# Fitting a minibinder to a FeoA-like domain

This site posed a mixed chemical problem. Leucines and isoleucines offered greasy surface, but they lay among lysines, threonines and backbone groups that need hydrogen-bond partners once water is displaced. The target was a ferrous iron transporter FeoA-like domain-containing protein from unclassified Elusimicrobiota, and the binder was a helical, 75-residue minibinder. All structures and outcomes here were computed, and none was tested experimentally.

Target sequence: MIISLPNLAENKTAKVIKIEGGHGIQKKLETLGIRNDVKIKKMSSSAYSGPIIVNVGQTKIAIGKGIANKIIVEVTE

Starting binder: MKEEIAQQLMEAYAKEIQELAKSGASKKEVLRTYKRFRKEIREQLDKREPDASPKTKEEIITIAMAFLTDYLVAN

Modelled complex:
């Protein structure tokens, strides 16, 4: 199942398959460890409907919804 | 409210994160700096909002860190 990152269910792990946008956005996300074929886990969201929190390896990264919508993932089972 | 506080806390670090992005810093340096900002933002929030619940503080920190991440990616 292929979805954007905000639509990933909490505590689910997914593989990054595409980052939409230009090379600048892709490069900057790679600096944070977010690139194609990397597994990320969506953490429990806050009660506030705002940023998306993911684990990339052992690092928690908070991402705004605008940028998170550009991260396309495949849900792993 | 939470967003206003988070933005104010983030603004103290926005210039430093922008300079880091321009410098060509390694992934390791960026992640280390990112973790340091979270710790410092938490310390400032504890001083500013001592009566806020731990959950509320964590939400504000999350929003501030998301602003910093978005700022890094956009620049």
């Amino acid at each position: 199942m292929i979805i954007s990152l905000p639509n990933l269910a909490e505590n689910k792990t997914a593989k990054v398959i595409k980052i939409e946008g230009g090379h600048g956005i892709q490069k900057k996300l790679e600096t944070l460890g977010i690139r194609n074929d990397v597994k990320i886990k969506k953490m429990s969201s806050s009660a506030y409907s705002g940023p998306i929190i993911v684990n990339v390896g052992q690092t928690k990264i908070a991402i705004g919804k605008g940028i998170a919508n550009k991260i396309i993932v495949e849900v792993t089972e | 409210m939470k967003e206003e506080i988070a933005q104010q806390l983030m603004e103290a670090y926005a210039k430093e994160i922008q300079e880091l992005a321009k410098s060509g810093a390694s992934k390791k340096e960026v992640l280390r700096t990112y973790k340091r900002f979270r710790k410092e933002i938490r310390e400032q929030l504890d001083k500013r909002e001592p009566d806020a619940s731990p959950k509320t503080k964590e939400e504000i920190i999350t929003i501030a860190m998301a602003f910093l991440t978005d700022y890094l990616v956009a620049n």

## K27R and L72A

Binder Lys27, on helix 2, grazed the target's Glu30, Thr31 and Gly33, while Leu72, on helix 3, rested on the target's Leu32. The predicted call for these swaps: binding was flat, so neither was kept. Arg27 packed on the target's Thr31, Leu32 and Gly33, but Ala72 only brushed its Lys28. Gain and loss may have cancelled.

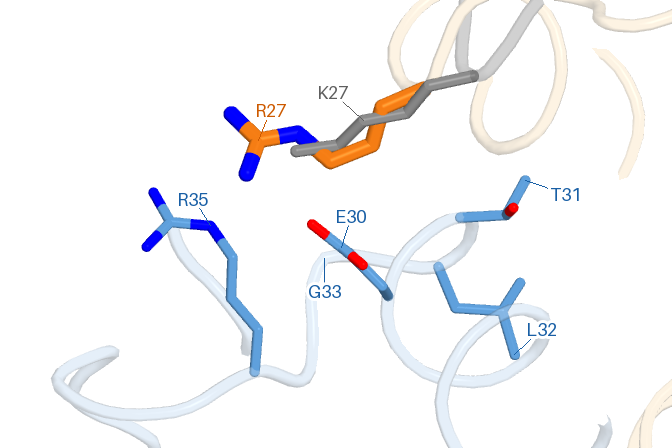
K27R near target Thr31, Leu32 and Gly33, with the old side chain gray, the new one orange and target residues blue. Here and below, any dashes link polar atoms that lie close in one sampled model; the description keeps to bonds found in a majority of the models.

## K27I, L72N and V73F

This variant changed the same positions plus binder Val73, which nestled against the target's Ile25, Leu29 and Ile67. Due to these swaps, the modelled interaction was undermined, and they were dropped. No reliable pose emerged. Asparagine may have suited the greasy surface poorly, or phenylalanine crowded it.

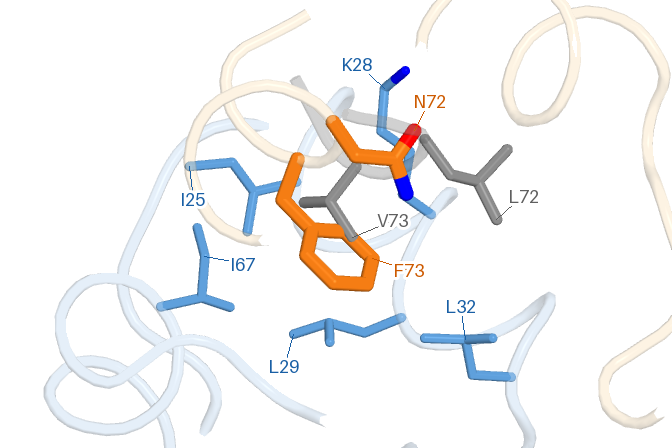
V73F and L72N near target Ile25, Leu29, Leu32 and Ile67.

## R38W and T62I

Binder Arg38, on helix 2, skimmed the target's Lys60, and Thr62, on helix 3, lay against its Pro51 and Ile53. This variant was predicted to outbind the running best and replaced it. Trp38 hydrogen-bonded to the backbone of target Lys60 and packed on that residue and Ala62, while Ile62 kept threonine's partners. Extra nonpolar burial probably outweighed losing binder Glu59's contact with target Ser46 and binder Asp70's bond to target Gly64.

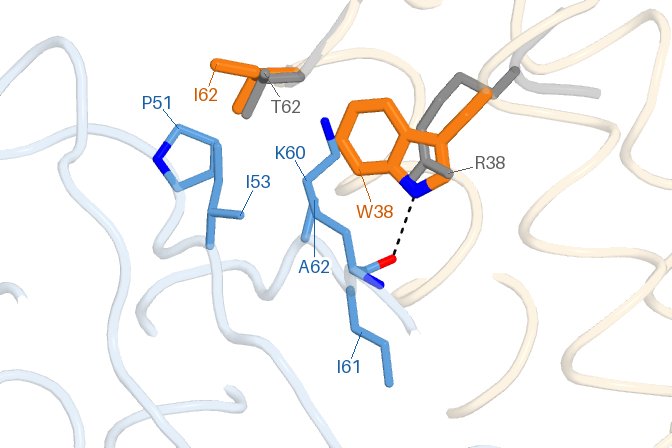
T62I and R38W near target Pro51, Ile53, Lys60 and Ala62.

## L31Y, Y34E and A66Y

Binder Leu31 touched the target's Leu32 and Thr59, and Ala66 its Pro51 and Ala62. Binder Tyr34 packed on target Ile61 and bonded to the backbone of target Ala62. These swaps seemed highly unfavorable to predicted binding and were discarded. With no dependable pose, crowding by the new tyrosines and loss of the old one both remained plausible causes.

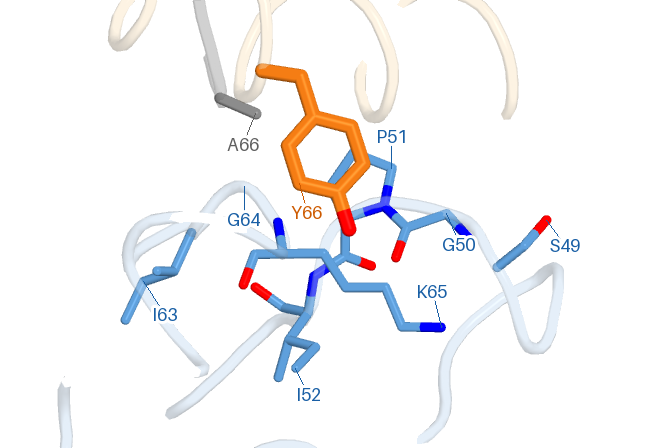
A66Y laid onto the earlier design's pose, near target Pro51, Ile63 and Gly64.

## K27S and K35E

On helix 2, binder Lys27 now brushed the target's Thr31, and Lys35 leaned on its Thr59. The computed call: binding was up, making this the running best. Both new side chains touched the target only lightly, though binder Leu31 gained target Ile61. Shedding positive charge near a lysine-bearing surface may have helped.

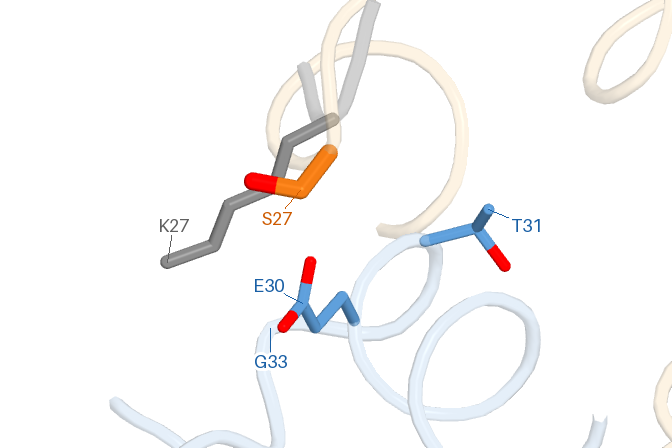
K27S near target Glu30, Thr31 and Gly33.

## T69H and D70I

On helix 3, binder Thr69 hydrogen-bonded to the backbone of target Ala62, and Asp70 grazed target Gly64 and Ile67. With these swaps, the predicted interaction was severely undermined, so both were abandoned. The binder could not be placed with confidence, perhaps because histidine could not reproduce threonine's short reach to the backbone.

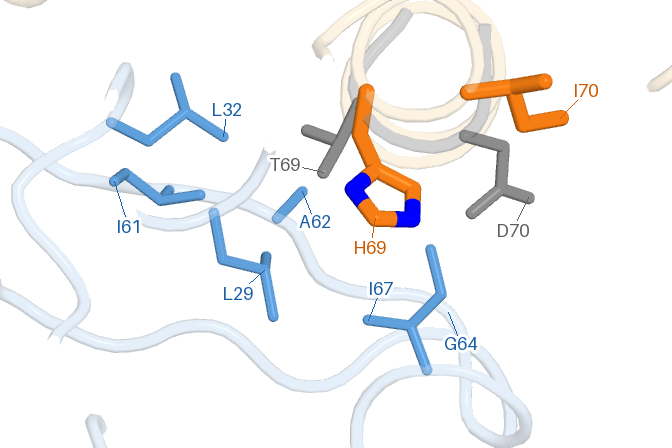
T69H and D70I laid onto the earlier design's pose, near target Ala62, Gly64 and Ile67.

## L31F and V73A

Binder Leu31 packed on the target's Leu32, Thr59 and Ile61, and Val73 on its Ile25, Lys28, Leu29 and Ile67. This variant was predicted to underperform the running best badly and was set aside. Phe31 traded target Ile61 for Gly33, and Ala73 retained only target Ile67. A new bond from binder Glu3 to target Tyr48 apparently could not offset the emptied hydrophobic patch.

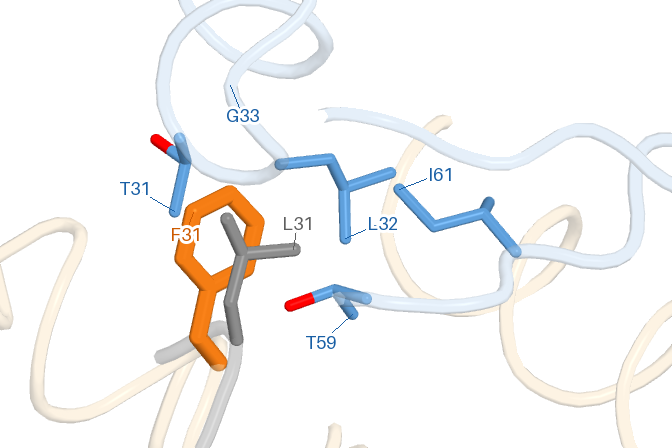
L31F near target Leu32, Gly33, Thr59 and Ile61.

## V30I and L72F

Binder Val30 sat against the target's Thr31, and Leu72 against its Leu32. In the running best, these swaps appeared strongly unfavorable to modelled binding and were not adopted. No trustworthy pose was found. Both added bulk beside the same target helix, possibly too much.

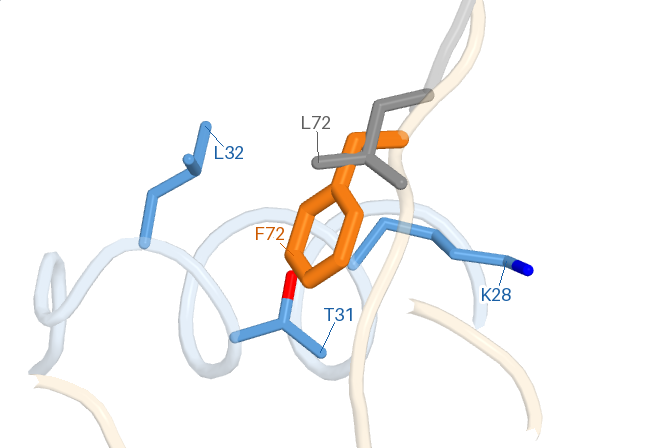
L72F laid onto the earlier design's pose, near target Lys28, Thr31 and Leu32.

## V30I, L31I and L72F

The same pair came with a swap at binder Leu31, which touched the target's Leu32, Thr59 and Ile61. The predicted call: binding was up, and all three entered the running best. Ile30 stayed on target Thr31, and Ile31 let go of target Ile61. Phe72 spread across the target's Lys28, Thr31 and Leu32, its backbone bonding to that lysine. Binder Ala66 reached target Ile63, and binder Asp70 regained its bond to target Gly64.

Only L31I separated this variant from the previous one, so it made the difference in this setting. Isoleucine branches closer to the backbone, which may have left room for the larger neighbors.

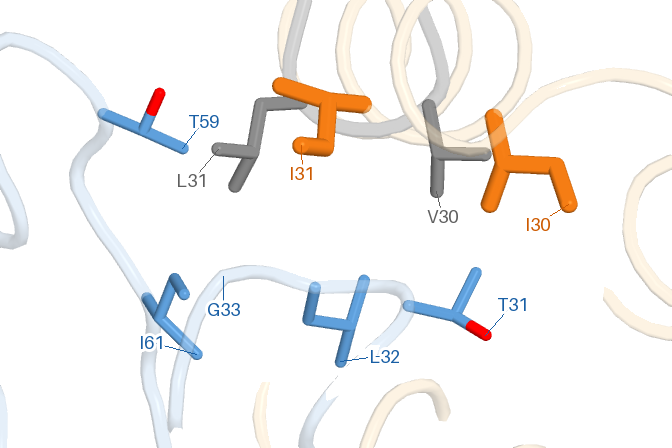
L31I and V30I near target Thr31, Leu32 and Thr59.

## D46E, E59A and F67M

Binder Glu59, on helix 3, packed on the target's Ala47 and Tyr48, while binder Asp46 and Phe67 had no lasting target contact. Due to these swaps, the computed interaction was reinforced, and they were carried forward. Ala59 merely skimmed target Ser46, and the other two stayed clear, so the contacts did not explain the gain.

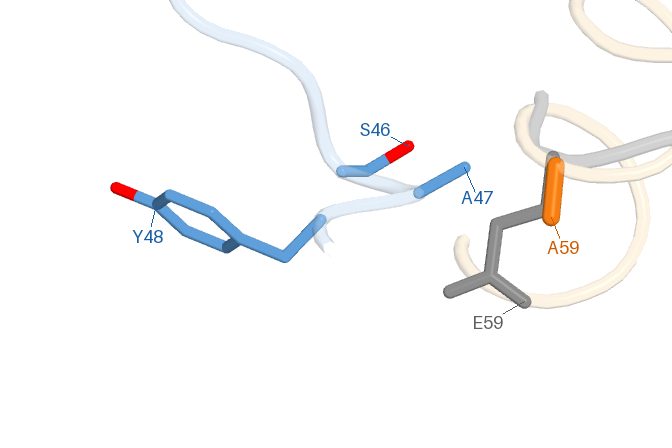
E59A near target Ser46, Ala47 and Tyr48.

## I61V and A74R

Binder Ile61 and Ala74, both on helix 3, made no steady target contact. This variant was predicted to roughly match the running best, which stayed unchanged. Val61 remained clear, and Arg74 reached target Ile67, probably too peripheral a contact to matter.

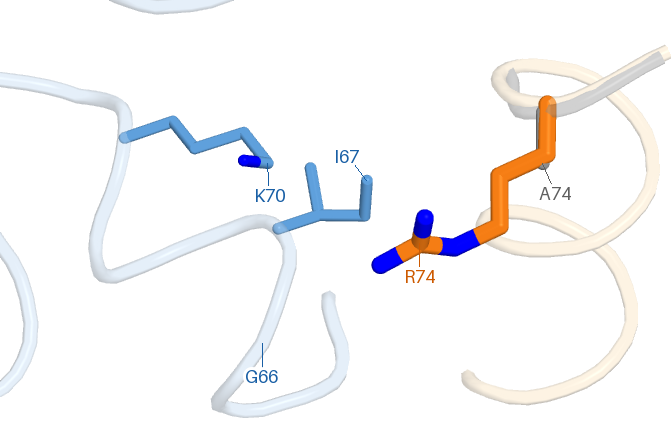
A74R near target Gly66, Ile67 and Lys70.

## E16V and P54A

Binder Glu16, on helix 1, and Pro54, on helix 3, lay away from the interface. These swaps seemed inconsequential for predicted binding and were left out. Neither replacement engaged the target, which likely explained the indifference.

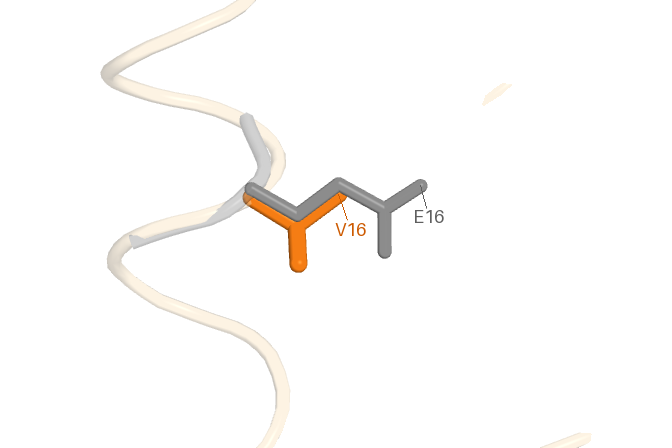
E16V, with no target residue close enough to draw.

## T69Y, V73W and N75Q

Binder Thr69 bonded to the backbone of target Ala62, Val73 occupied the patch around target Leu29, and the terminal Asn75 grazed target Lys28. The modelled call: binding was sharply down, and the swaps were discarded. Tyr69 bonded to the backbone of target Lys60 instead, Trp73 spread onto target Leu32, Ile61 and Ile63, and Gln75 changed little. However, binder Ile31 lost target Leu32, and binder Tyr34 lost both its packing and its backbone bond. The large rings probably displaced helix 2.

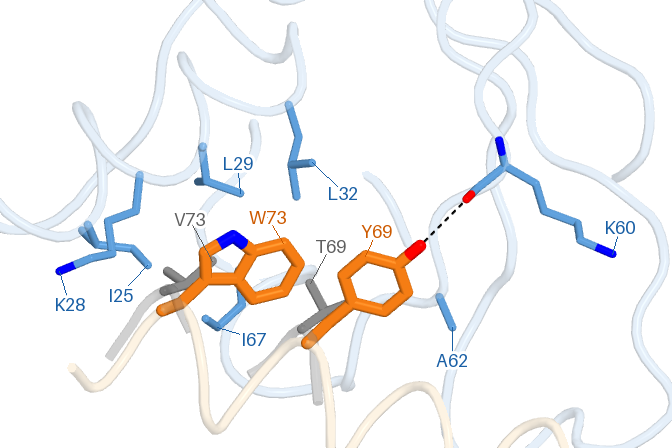
V73W and T69Y near target Leu29, Leu32, Lys60 and Ala62.

## A59F, M65I and V73Y

On helix 3, binder Ala59 brushed target Ser46, Met65 brushed target Ala62, and Val73 held its hydrophobic patch. Under these swaps, the predicted interaction was heavily undermined, and none was retained. The pose was unresolved, though another ring at binder position 73 again suggested crowding.

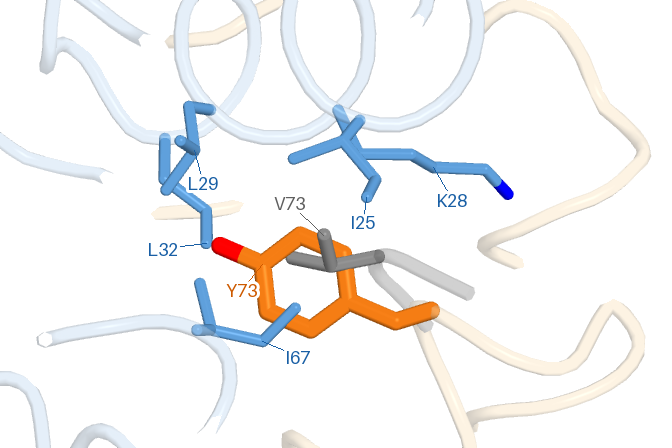
V73Y near target Ile25, Leu29 and Ile67.

## E3Y and F37I

Neither binder Glu3, on helix 1, nor Phe37, on helix 2, touched the target consistently. This variant was predicted to fall far short of the running best and was dropped. It yielded no convincing pose. Contacts offered no explanation, although Phe37 may have supported the binder's own fold.

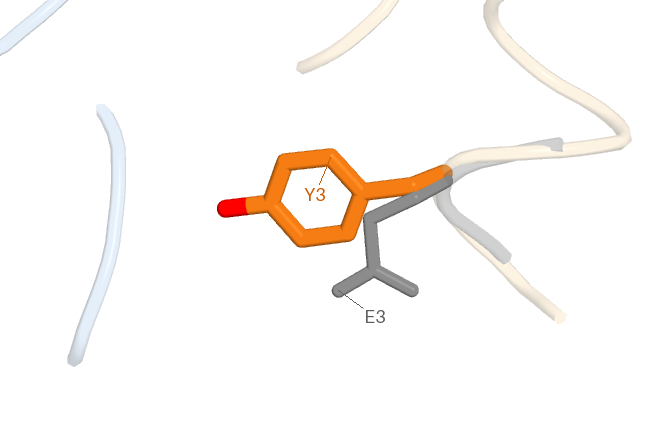
E3Y laid onto the earlier design's pose, with no target residue close enough to draw.

## E58Q, I63V and V73T

On helix 3, binder Glu58 grazed target Ser46, Ile63 packed on target Pro51, and Val73 on the patch including target Ile25. These swaps appeared very unfavorable to computed binding and were not kept. Gln58 lost contact, Val63 kept target Pro51, Thr73 lost target Ile25, and binder Ala66 lost target Ile63. Threonine resembles valine in shape, so its hydroxyl may have been costly among hydrophobic neighbors.

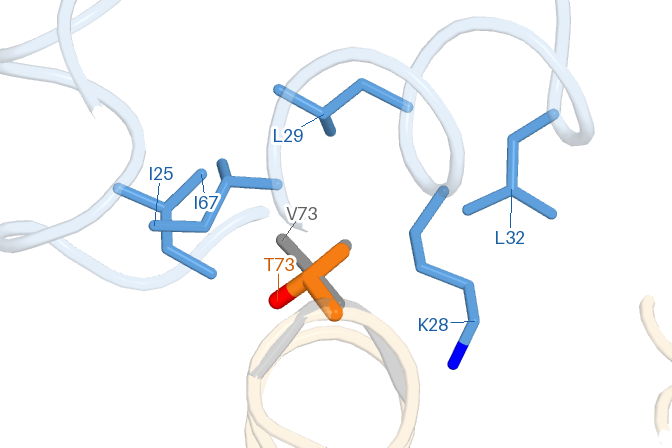
V73T near target Ile25, Lys28, Leu29 and Ile67.

## What this target wants

The best design carried R38W, T62I, K27S, K35E, V30I, L31I, L72F, D46E, E59A and F67M. It had a confidently modelled interface and was predicted to bind far better than the start.

Final binder: MKEEIAQQLMEAYAKEIQELAKSGASSKEIIRTYERFWKEIREQLEKREPDASPKTKEAIIIIAMAMLTDYFVAN

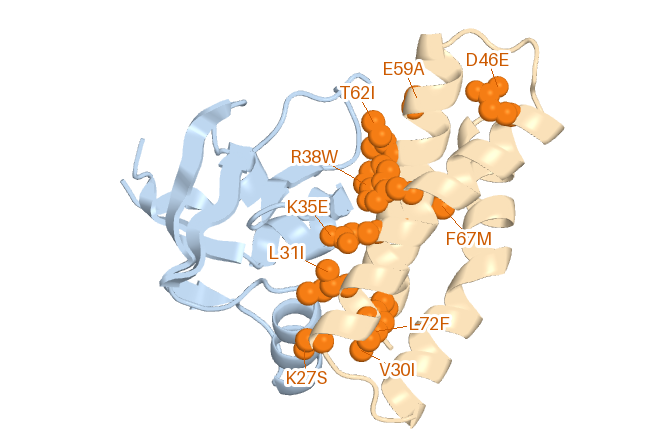
The final complex, with the target pale blue, the binder pale orange and side chains that differ from the start as orange spheres.

The predictions favored nonpolar cover for the target's Thr31 and Leu32, from binder Ile30 and Phe72 together with Ile31. They favored compact, nonpolar Val73 against the target's Ile25, Leu29 and Ile67, and binder Ile62, Ile63 and Ala66 around target Pro51. The target's backbone at Lys60, Ala62 and Gly64 was best served by hydrogen bonds from binder Trp38, Tyr34, Thr69 and Asp70.

The predictions disfavored variants with rings at binder positions 31, 66 or 69, and every variant that replaced Val73, whether with something larger, smaller or more polar. Those swaps always came with others, so individual blame remained uncertain. Overall, the models favored close-fitting side chains that preserved the backbone hydrogen bonds over added bulk that disturbed them.